# Tuning an antibody Fv against a YqcC-like protein

The target is a YqcC-like domain-containing protein, and the sequence used here may be a single domain of it. The site the antibody faces combines helices, loops and a short strand.

Target sequence: MSDQAEVYDELAAALRELEATMRATNLWRMEEPEARAFNSQQPFCIDTMSMPQWLRYIFIARLQILVDNRAPLPASCDVAPAVDAWLIQDGAGAQDRALMKKVVEDIDRLVTHN

Starting antibody Fv: VH: QVQLQESGPGLVKPSETLSLTCTVSGFSVSGSGWHWVRQAPGKGLEWLGVIEEGVWTQYNTPFTSRLTISVDTSKNQFSLKLSSVTAADTAVYYCAREVPYYFEHWGQGTLVTVSS VL: EIVLTQSPDFQSVTPKEKVTITCRASQSVSNRLHWYQQKPDQSPKLLIKHASTLESGIPSRFSGSGSGTDFTLTINSLEAEDAATYYCQQGFIEPYTFGQGTKLEIK

Predicted complex (target, then binder):
Amino acid sequence: MSDQAEVYDELAAALRELEATMRATNLWRMEEPEARAFNSQQPFCIDTMSMPQWLRYIFIARLQILVDNRAPLPASCDVAPAVDAWLIQDGAGAQDRALMKKVVEDIDRLVTHN
Amino acid sequence: QVQLQESGPGLVKPSETLSLTCTVSGFSVSGSGWHWVRQAPGKGLEWLGVIEEGVWTQYNTPFTSRLTISVDTSKNQFSLKLSSVTAADTAVYYCAREVPYYFEHWGQGTLVTVSS
Amino acid sequence: EIVLTQSPDFQSVTPKEKVTITCRASQSVSNRLHWYQQKPDQSPKLLIKHASTLESGIPSRFSGSGSGTDFTLTINSLEAEDAATYYCQQGFIEPYTFGQGTKLEIK
């Protein structure tokens, strides 16, 4: 069978790890953004919501739907650098940054190289 | 307030590359998903693909080998290149801005004819 | 790919009548089904988002309903200006897809 079925299982596991890491680093409990926040003029909606809000309510939500439906994955995904940059700006400690960077890099790799 | 305008050659020869640009005003091309949708004469709407700069790109399955969508942030534009065109690629091409998960803003459309 | 099937393909309608257009999805799209109006030589215009939410500036005679696989666009008292082609679009899974369209004409 194709490696495609493995990618969806691995991606599902990686999404669970991202949620778990966000909970462990106190980034998960965020209010859902108002609808107008999605009319952002910046990448990742950074001018209208926080990176944790974008990760939870946009990134994870979109990928989970794709995994659940075995739908075509995006041609490219490169989110980890933006997450790390945001965490630096937010004053996150090196351990939290390393954990978050790793789990998002795993997702970027799985999506882009599927 | 947000305006999208397609531009590019209206005539393309078979086997060549169709190239279009969408100029965005009133909104930064760095935000949102930016889509291309086409409509063959007398036919319905066909989604071609999306770019969300620095985040994600996706192409409709029939076009994955021929289609490239890209962004030029310095000009506030995004563009489409469709290689190896045939008469079947004759259509009005629209650019559109997504507000998840619908198209709130559309360009006026540009007809591209593929003919010798 | 999610296929959207609209019904009817074409309808000729008298002003002031109620018009119902249906859209059936080949799998559940939750509430991520949207409706557009397209007049000749114009780009599509958003009418209804998320199955039932009326877009700002759209007359209240337009309404949408449904979830999952079966959706309906209703025009409660047709106006002459409503002569157009109507499309449903799913935004649940890329590639996004459109119905084949429903053309309404005025008698």

All structures and binding changes described here come from computation, and none is a laboratory measurement. Antibody residues are marked HC (heavy chain) or LC (light chain), and unmarked residues belong to the target. Numbering runs sequentially along each chain.

At the start, CDR-H2 forms backbone hydrogen bonds with target A75 and D78, while HC V55 and HC W56 rest against largely hydrophobic residues. CDR-L3 meets the helix bearing R62, I65 and N69, and CDR-H3 lies against F38 and N39. Each step modifies the best design so far and is compared with it.

## 1. HC T57I+Q58Y

These neighbouring CDR-H2 substitutions are predicted to strengthen binding, and both are carried forward. HC Q58 hydrogen-bonds to the backbone of P72 and L73. Tyrosine keeps the bond to P72 and lays its ring against L66, P72, L73 and P74. HC I57 extends the backbone pairing from A75 to S76, while HC Y59 gains contact with A75 and LC I93 with L66. Aromatic rings pack well on prolines, which may explain the gain, though neither substitution is tested alone.

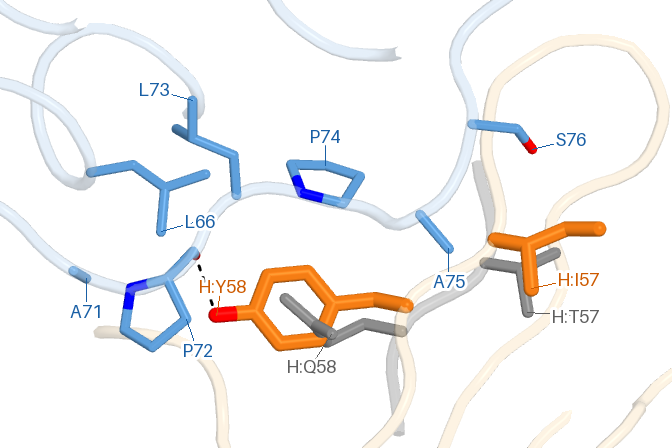
HC T57I+Q58Y beside target L66 and A71 to S76, with old side chains gray, new ones orange and target residues blue. In every panel, a dashed line is a polar contact in that particular model; the description keeps to bonds found in a majority of the models.

## 2. HC E52W+Y58I

With this CDR-H2 pair, the modelled interaction gets weaker, so it is dropped. HC E52 forms a salt bridge with R62, whereas tryptophan finds no stable partner. HC I58 retains only P74 from the tyrosine's contacts. Either loss could be responsible.

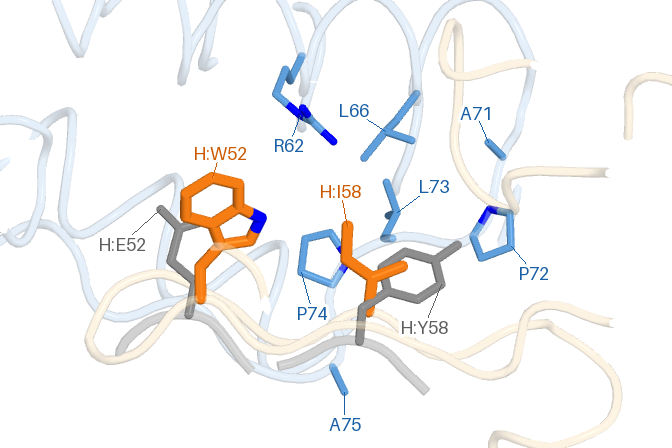
HC E52W+Y58I with target R62, L66 and A71 to A75.

## 3. LC R32K+E94D

These substitutions in CDR-L1 and CDR-L3 leave predicted binding about the same and are not kept. LC R32 only grazes I65, so little seems lost when lysine makes no lasting contact. LC D94 preserves the salt bridge to R62. Elsewhere, HC E98 pairs with R62 and HC P100 settles against F38, without net benefit.

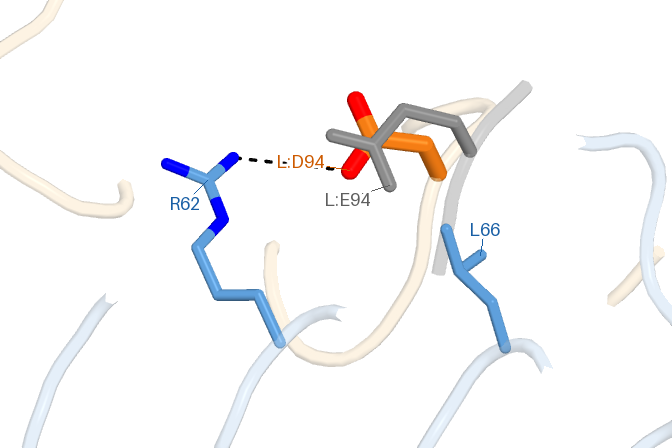
LC E94D with target R62 and L66.

## 4. LC E94Q

With glutamine at this CDR-L3 position, the antibody is predicted to bind more tightly, and it becomes the best design so far. The salt bridge to R62 gives way to light contact with R62 and L66. HC R97 gains packing against Q41, and LC I93 loses A71.

The contacts alone do not explain the gain. Since R62 already pairs with HC E52, another acid beside hydrophobic L66 may cost more in lost hydration than its salt bridge returns. That would also fit aspartate performing like glutamate.

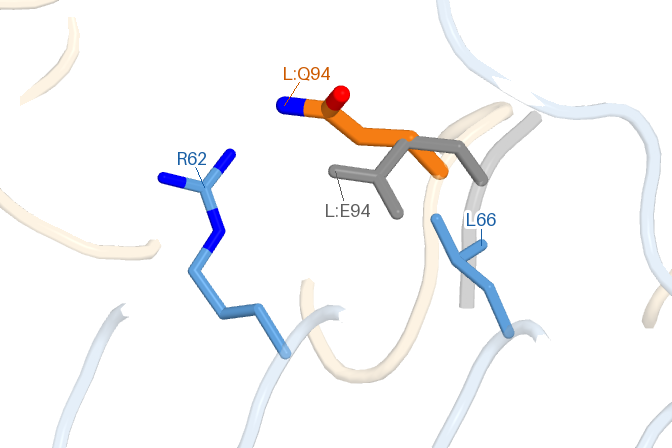
LC E94Q with target R62 and L66.

## 5. LC Q27H+F92L

Changing CDR-L1 and CDR-L3 in this way is predicted to weaken binding, and the pair is discarded. LC Q27 hydrogen-bonds to N69 and LC F92 leans on I65, but neither replacement holds a contact. LC I93 also loses N69, while HC P100 takes over from HC V99 at N39. A looser hold on the helix carrying I65 and N69 is the likely cause.

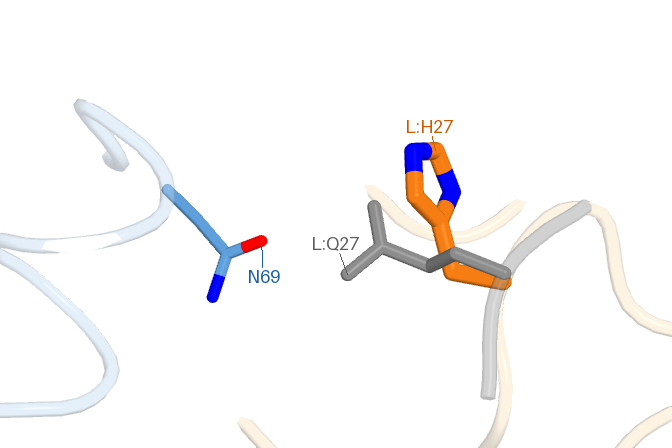
LC Q27H with target N69.

## 6. HC P100L

Leucine in CDR-H3 makes no appreciable difference to predicted binding, so proline stays. HC P100 only brushes F38 and N39, and leucine sits more firmly on F38. However, HC W56 loses F59 and HC R97 loses Q41, which may cancel the benefit.

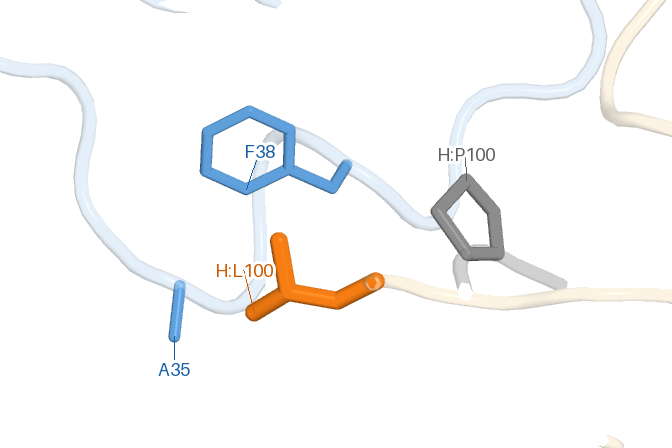
HC P100L with target A35 and F38.

## 7. HC I57L+Y59W

This CDR-H2 variant is predicted to bind far worse and is set aside. HC L57 keeps the backbone bonds to A75 and S76, but HC W59 barely reaches A75, where tyrosine packs, and HC W56 loses F59. These changes look small for so large an effect. Leucine may support a strand shape less well than beta-branched isoleucine, or tryptophan may crowd the loop.

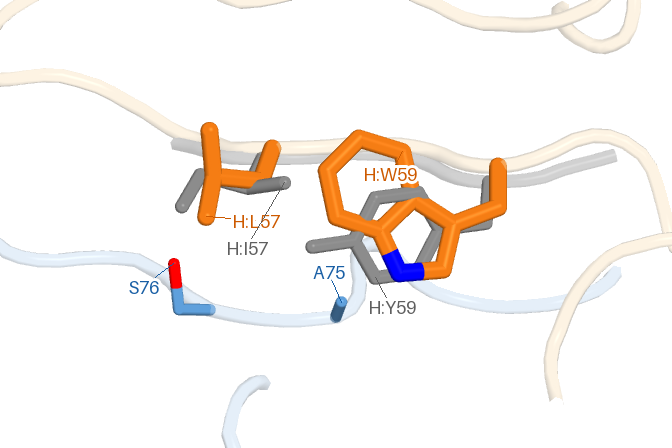
HC I57L+Y59W with target A75 and S76.

## 8. HC I57T+Y58F

Restoring threonine and removing the tyrosine hydroxyl makes the modelled interaction weaker, so neither is kept. HC F58 covers L66 and P72 to P74 but cannot hydrogen-bond to P72. HC T57 retains the backbone bonds to A75 and S76, showing that these do not require isoleucine. The missing hydroxyl is a plausible cause, although threonine may contribute.

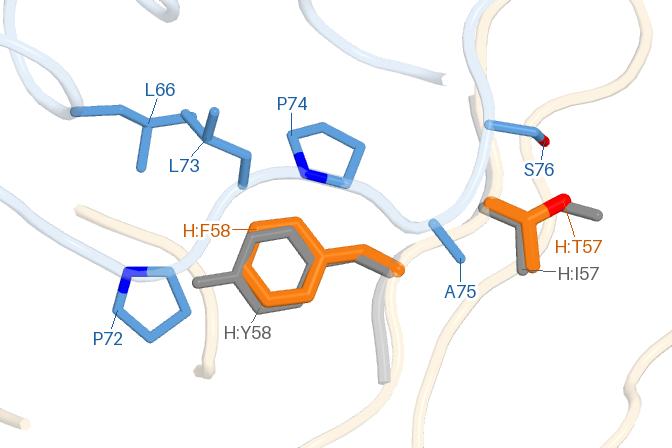
HC I57T+Y58F with target L66 and P72 to S76.

## 9. HC S32K+I57F

Together, these CDR-H1 and CDR-H2 substitutions are predicted to weaken binding greatly, and they are dropped. HC S32 skims Q41, and lysine adds only glancing contacts with S40, Q42 and C45. HC F57 keeps the backbone pairing and adds packing on S76. The contacts offer no clear explanation for the decline.

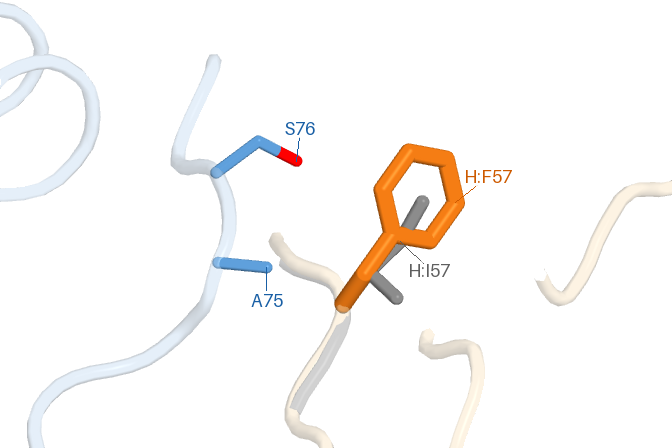
HC I57F with target A75 and S76.

## 10. LC F92Y

Predicted binding is essentially unchanged by this CDR-L3 substitution, and phenylalanine remains. Both rings rest on I65. The hydroxyl gains no target partner, which suggests that the ring does the work here.

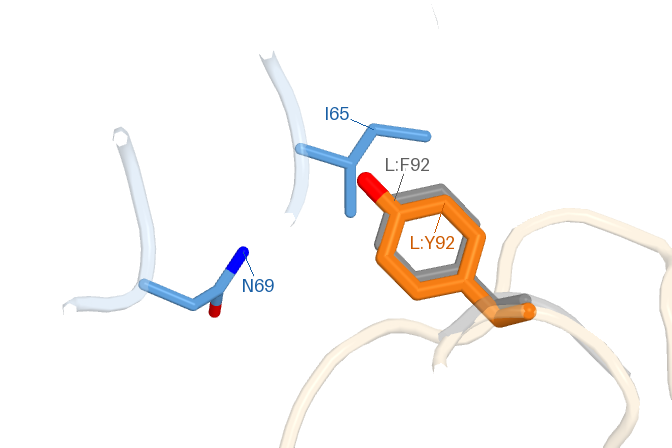
LC F92Y with target I65 and N69.

## 11. HC Y58T

With threonine at this CDR-H2 position, the antibody is predicted to bind much more weakly, so tyrosine stays. HC T58 reaches only P74, giving up the packing on P72 and L73 and the hydrogen bond to P72. New contacts from LC I93 to A71 and LC P95 to P72 do not compensate. This single substitution isolates the importance of HC Y58, whose ring apparently spans a loop that a short side chain cannot.

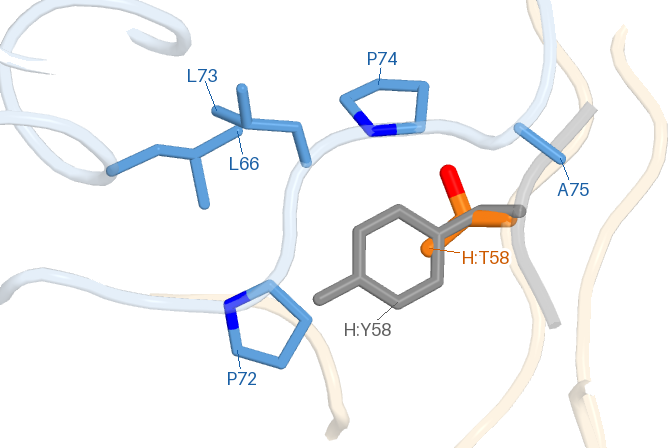
HC Y58T with target L66 and P72 to A75.

## 12. LC F92W+Q94E

The modelled interaction gets much weaker with this CDR-L3 pair, which is discarded. LC W92 still meets I65, and LC E94 restores the salt bridge to R62. LC I93 regains A71 while HC R97 loses Q41, reversing the shifts of step 4. The returning charge probably accounts for part of the decline, and tryptophan's bulk may add to it.

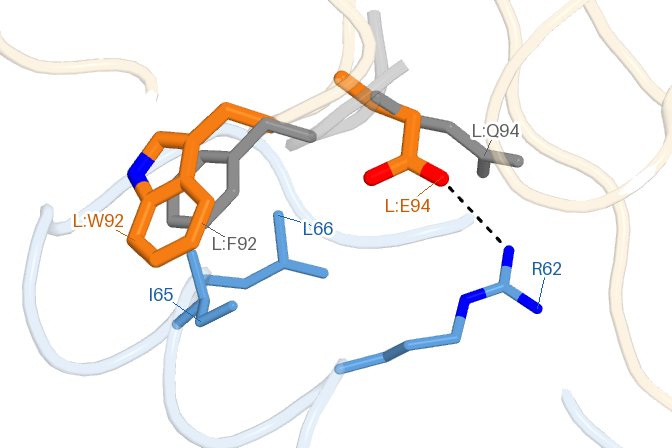
LC F92W+Q94E with target R62, I65 and L66.

## 13. HC Y58V + LC F92L

Replacing both rings with smaller aliphatic side chains is predicted to weaken binding sharply, and the variant is dropped. It yields no reliable model of the complex, so its contacts cannot be read. Losing the aromatic packing on P72 to P74 and on I65 would be consistent with steps 5 and 11.

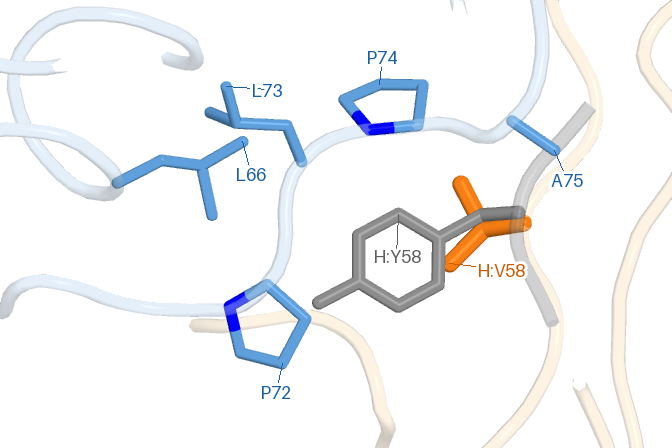
HC Y58V with target L66 and P72 to A75.

## 14. HC F27Y + LC I93V

This variant, altered in CDR-H1 and CDR-L3, is predicted to bind worse and is not kept. HC Y27 trades packing on Q41 for a hydrogen bond to its backbone. The shorter LC V93 holds I65 but loses L66 and N69, and LC Q27 loses its bond to N69. HC P100 again replaces HC V99 at N39. As in step 5, reduced coverage of the helix may be the cause, though the heavy-chain substitution could share the blame.

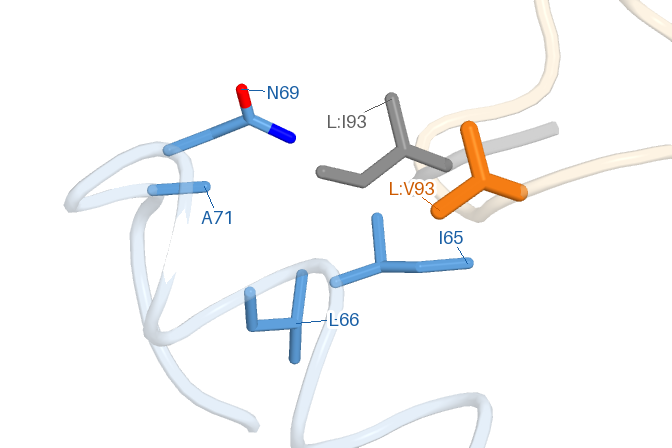
LC I93V with target I65, L66, N69 and A71.

## 15. HC E52D+I57H

With these CDR-H2 substitutions, the antibody is predicted to bind far more weakly, and both are rejected. Its placement on the target is too uncertain to assign contacts. Aspartate may be too short to reproduce the salt bridge from HC E52 to R62, or histidine may disturb the pairing of HC I57 with A75 and S76.

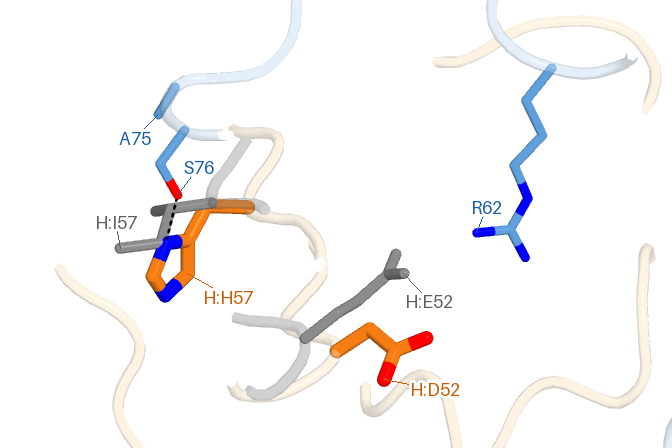
HC E52D+I57H with target R62, A75 and S76.

## 16. HC P100N

Asparagine in CDR-H3 is predicted to strengthen binding greatly, and it is kept. Where proline only brushes F38 and N39, HC N100 packs against F38 and hydrogen-bonds to N39. Leucine also reaches F38 but brings no gain, so the amide's ability to pair with N39 probably makes the difference.

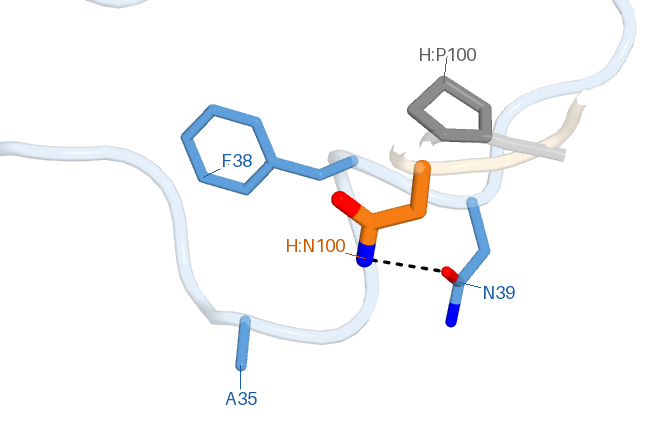
HC P100N with target A35, F38 and N39.

## The resulting design

The best design overall combines HC T57I+Q58Y+P100N with LC E94Q. Its interface is modelled with confidence, and it is predicted to bind far more tightly than the starting antibody.

Final sequence: VH: QVQLQESGPGLVKPSETLSLTCTVSGFSVSGSGWHWVRQAPGKGLEWLGVIEEGVWIYYNTPFTSRLTISVDTSKNQFSLKLSSVTAADTAVYYCAREVNYYFEHWGQGTLVTVSS VL: EIVLTQSPDFQSVTPKEKVTITCRASQSVSNRLHWYQQKPDQSPKLLIKHASTLESGIPSRFSGSGSGTDFTLTINSLEAEDAATYYCQQGFIQPYTFGQGTKLEIK

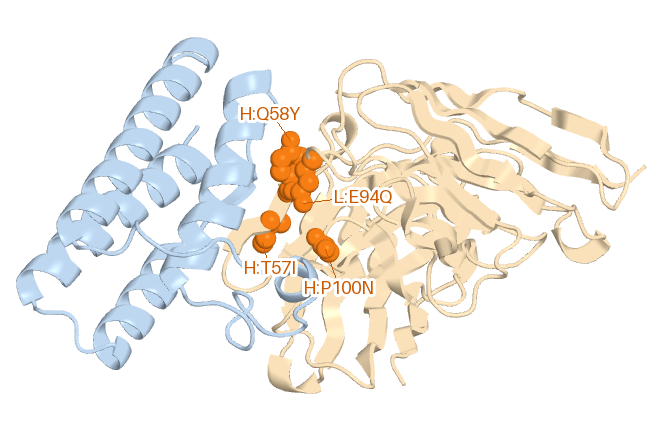
The whole final complex, with the target pale blue, the antibody pale orange and the side chains that differ from the start as orange spheres.

## What this target wants from a binder

The predictions favor a CDR-H2 that pairs with the backbone of A75, S76 and D78 and covers the hydrophobic surface nearby. HC V55 meets F44, W54 and V79, and HC W56 meets F59, R62, L63, P74 and C77, although neither position is varied here. The clearest preference in this loop is for HC Y58, with its ring across P72 to P74 and its hydrogen bond to P72. HC E52, paired with R62, and HC I57 also seem worth keeping. Every variant that replaces them fares worse, though always alongside another substitution.

In CDR-H3, the predictions favor the small amide of HC N100, which engages both F38 and N39. In CDR-L3, they favor phenylalanine or tyrosine at HC-adjacent LC position 92 against I65, LC I93 along I65, L66 and N69, and neutral LC Q94 near R62.

The models argue against small side chains at HC position 58 and against an acid at LC position 94, despite its salt bridge. On the less direct evidence of paired substitutions, they also discourage smaller side chains at LC positions 92 and 93, and tryptophan at HC positions 52 and 59 or LC position 92.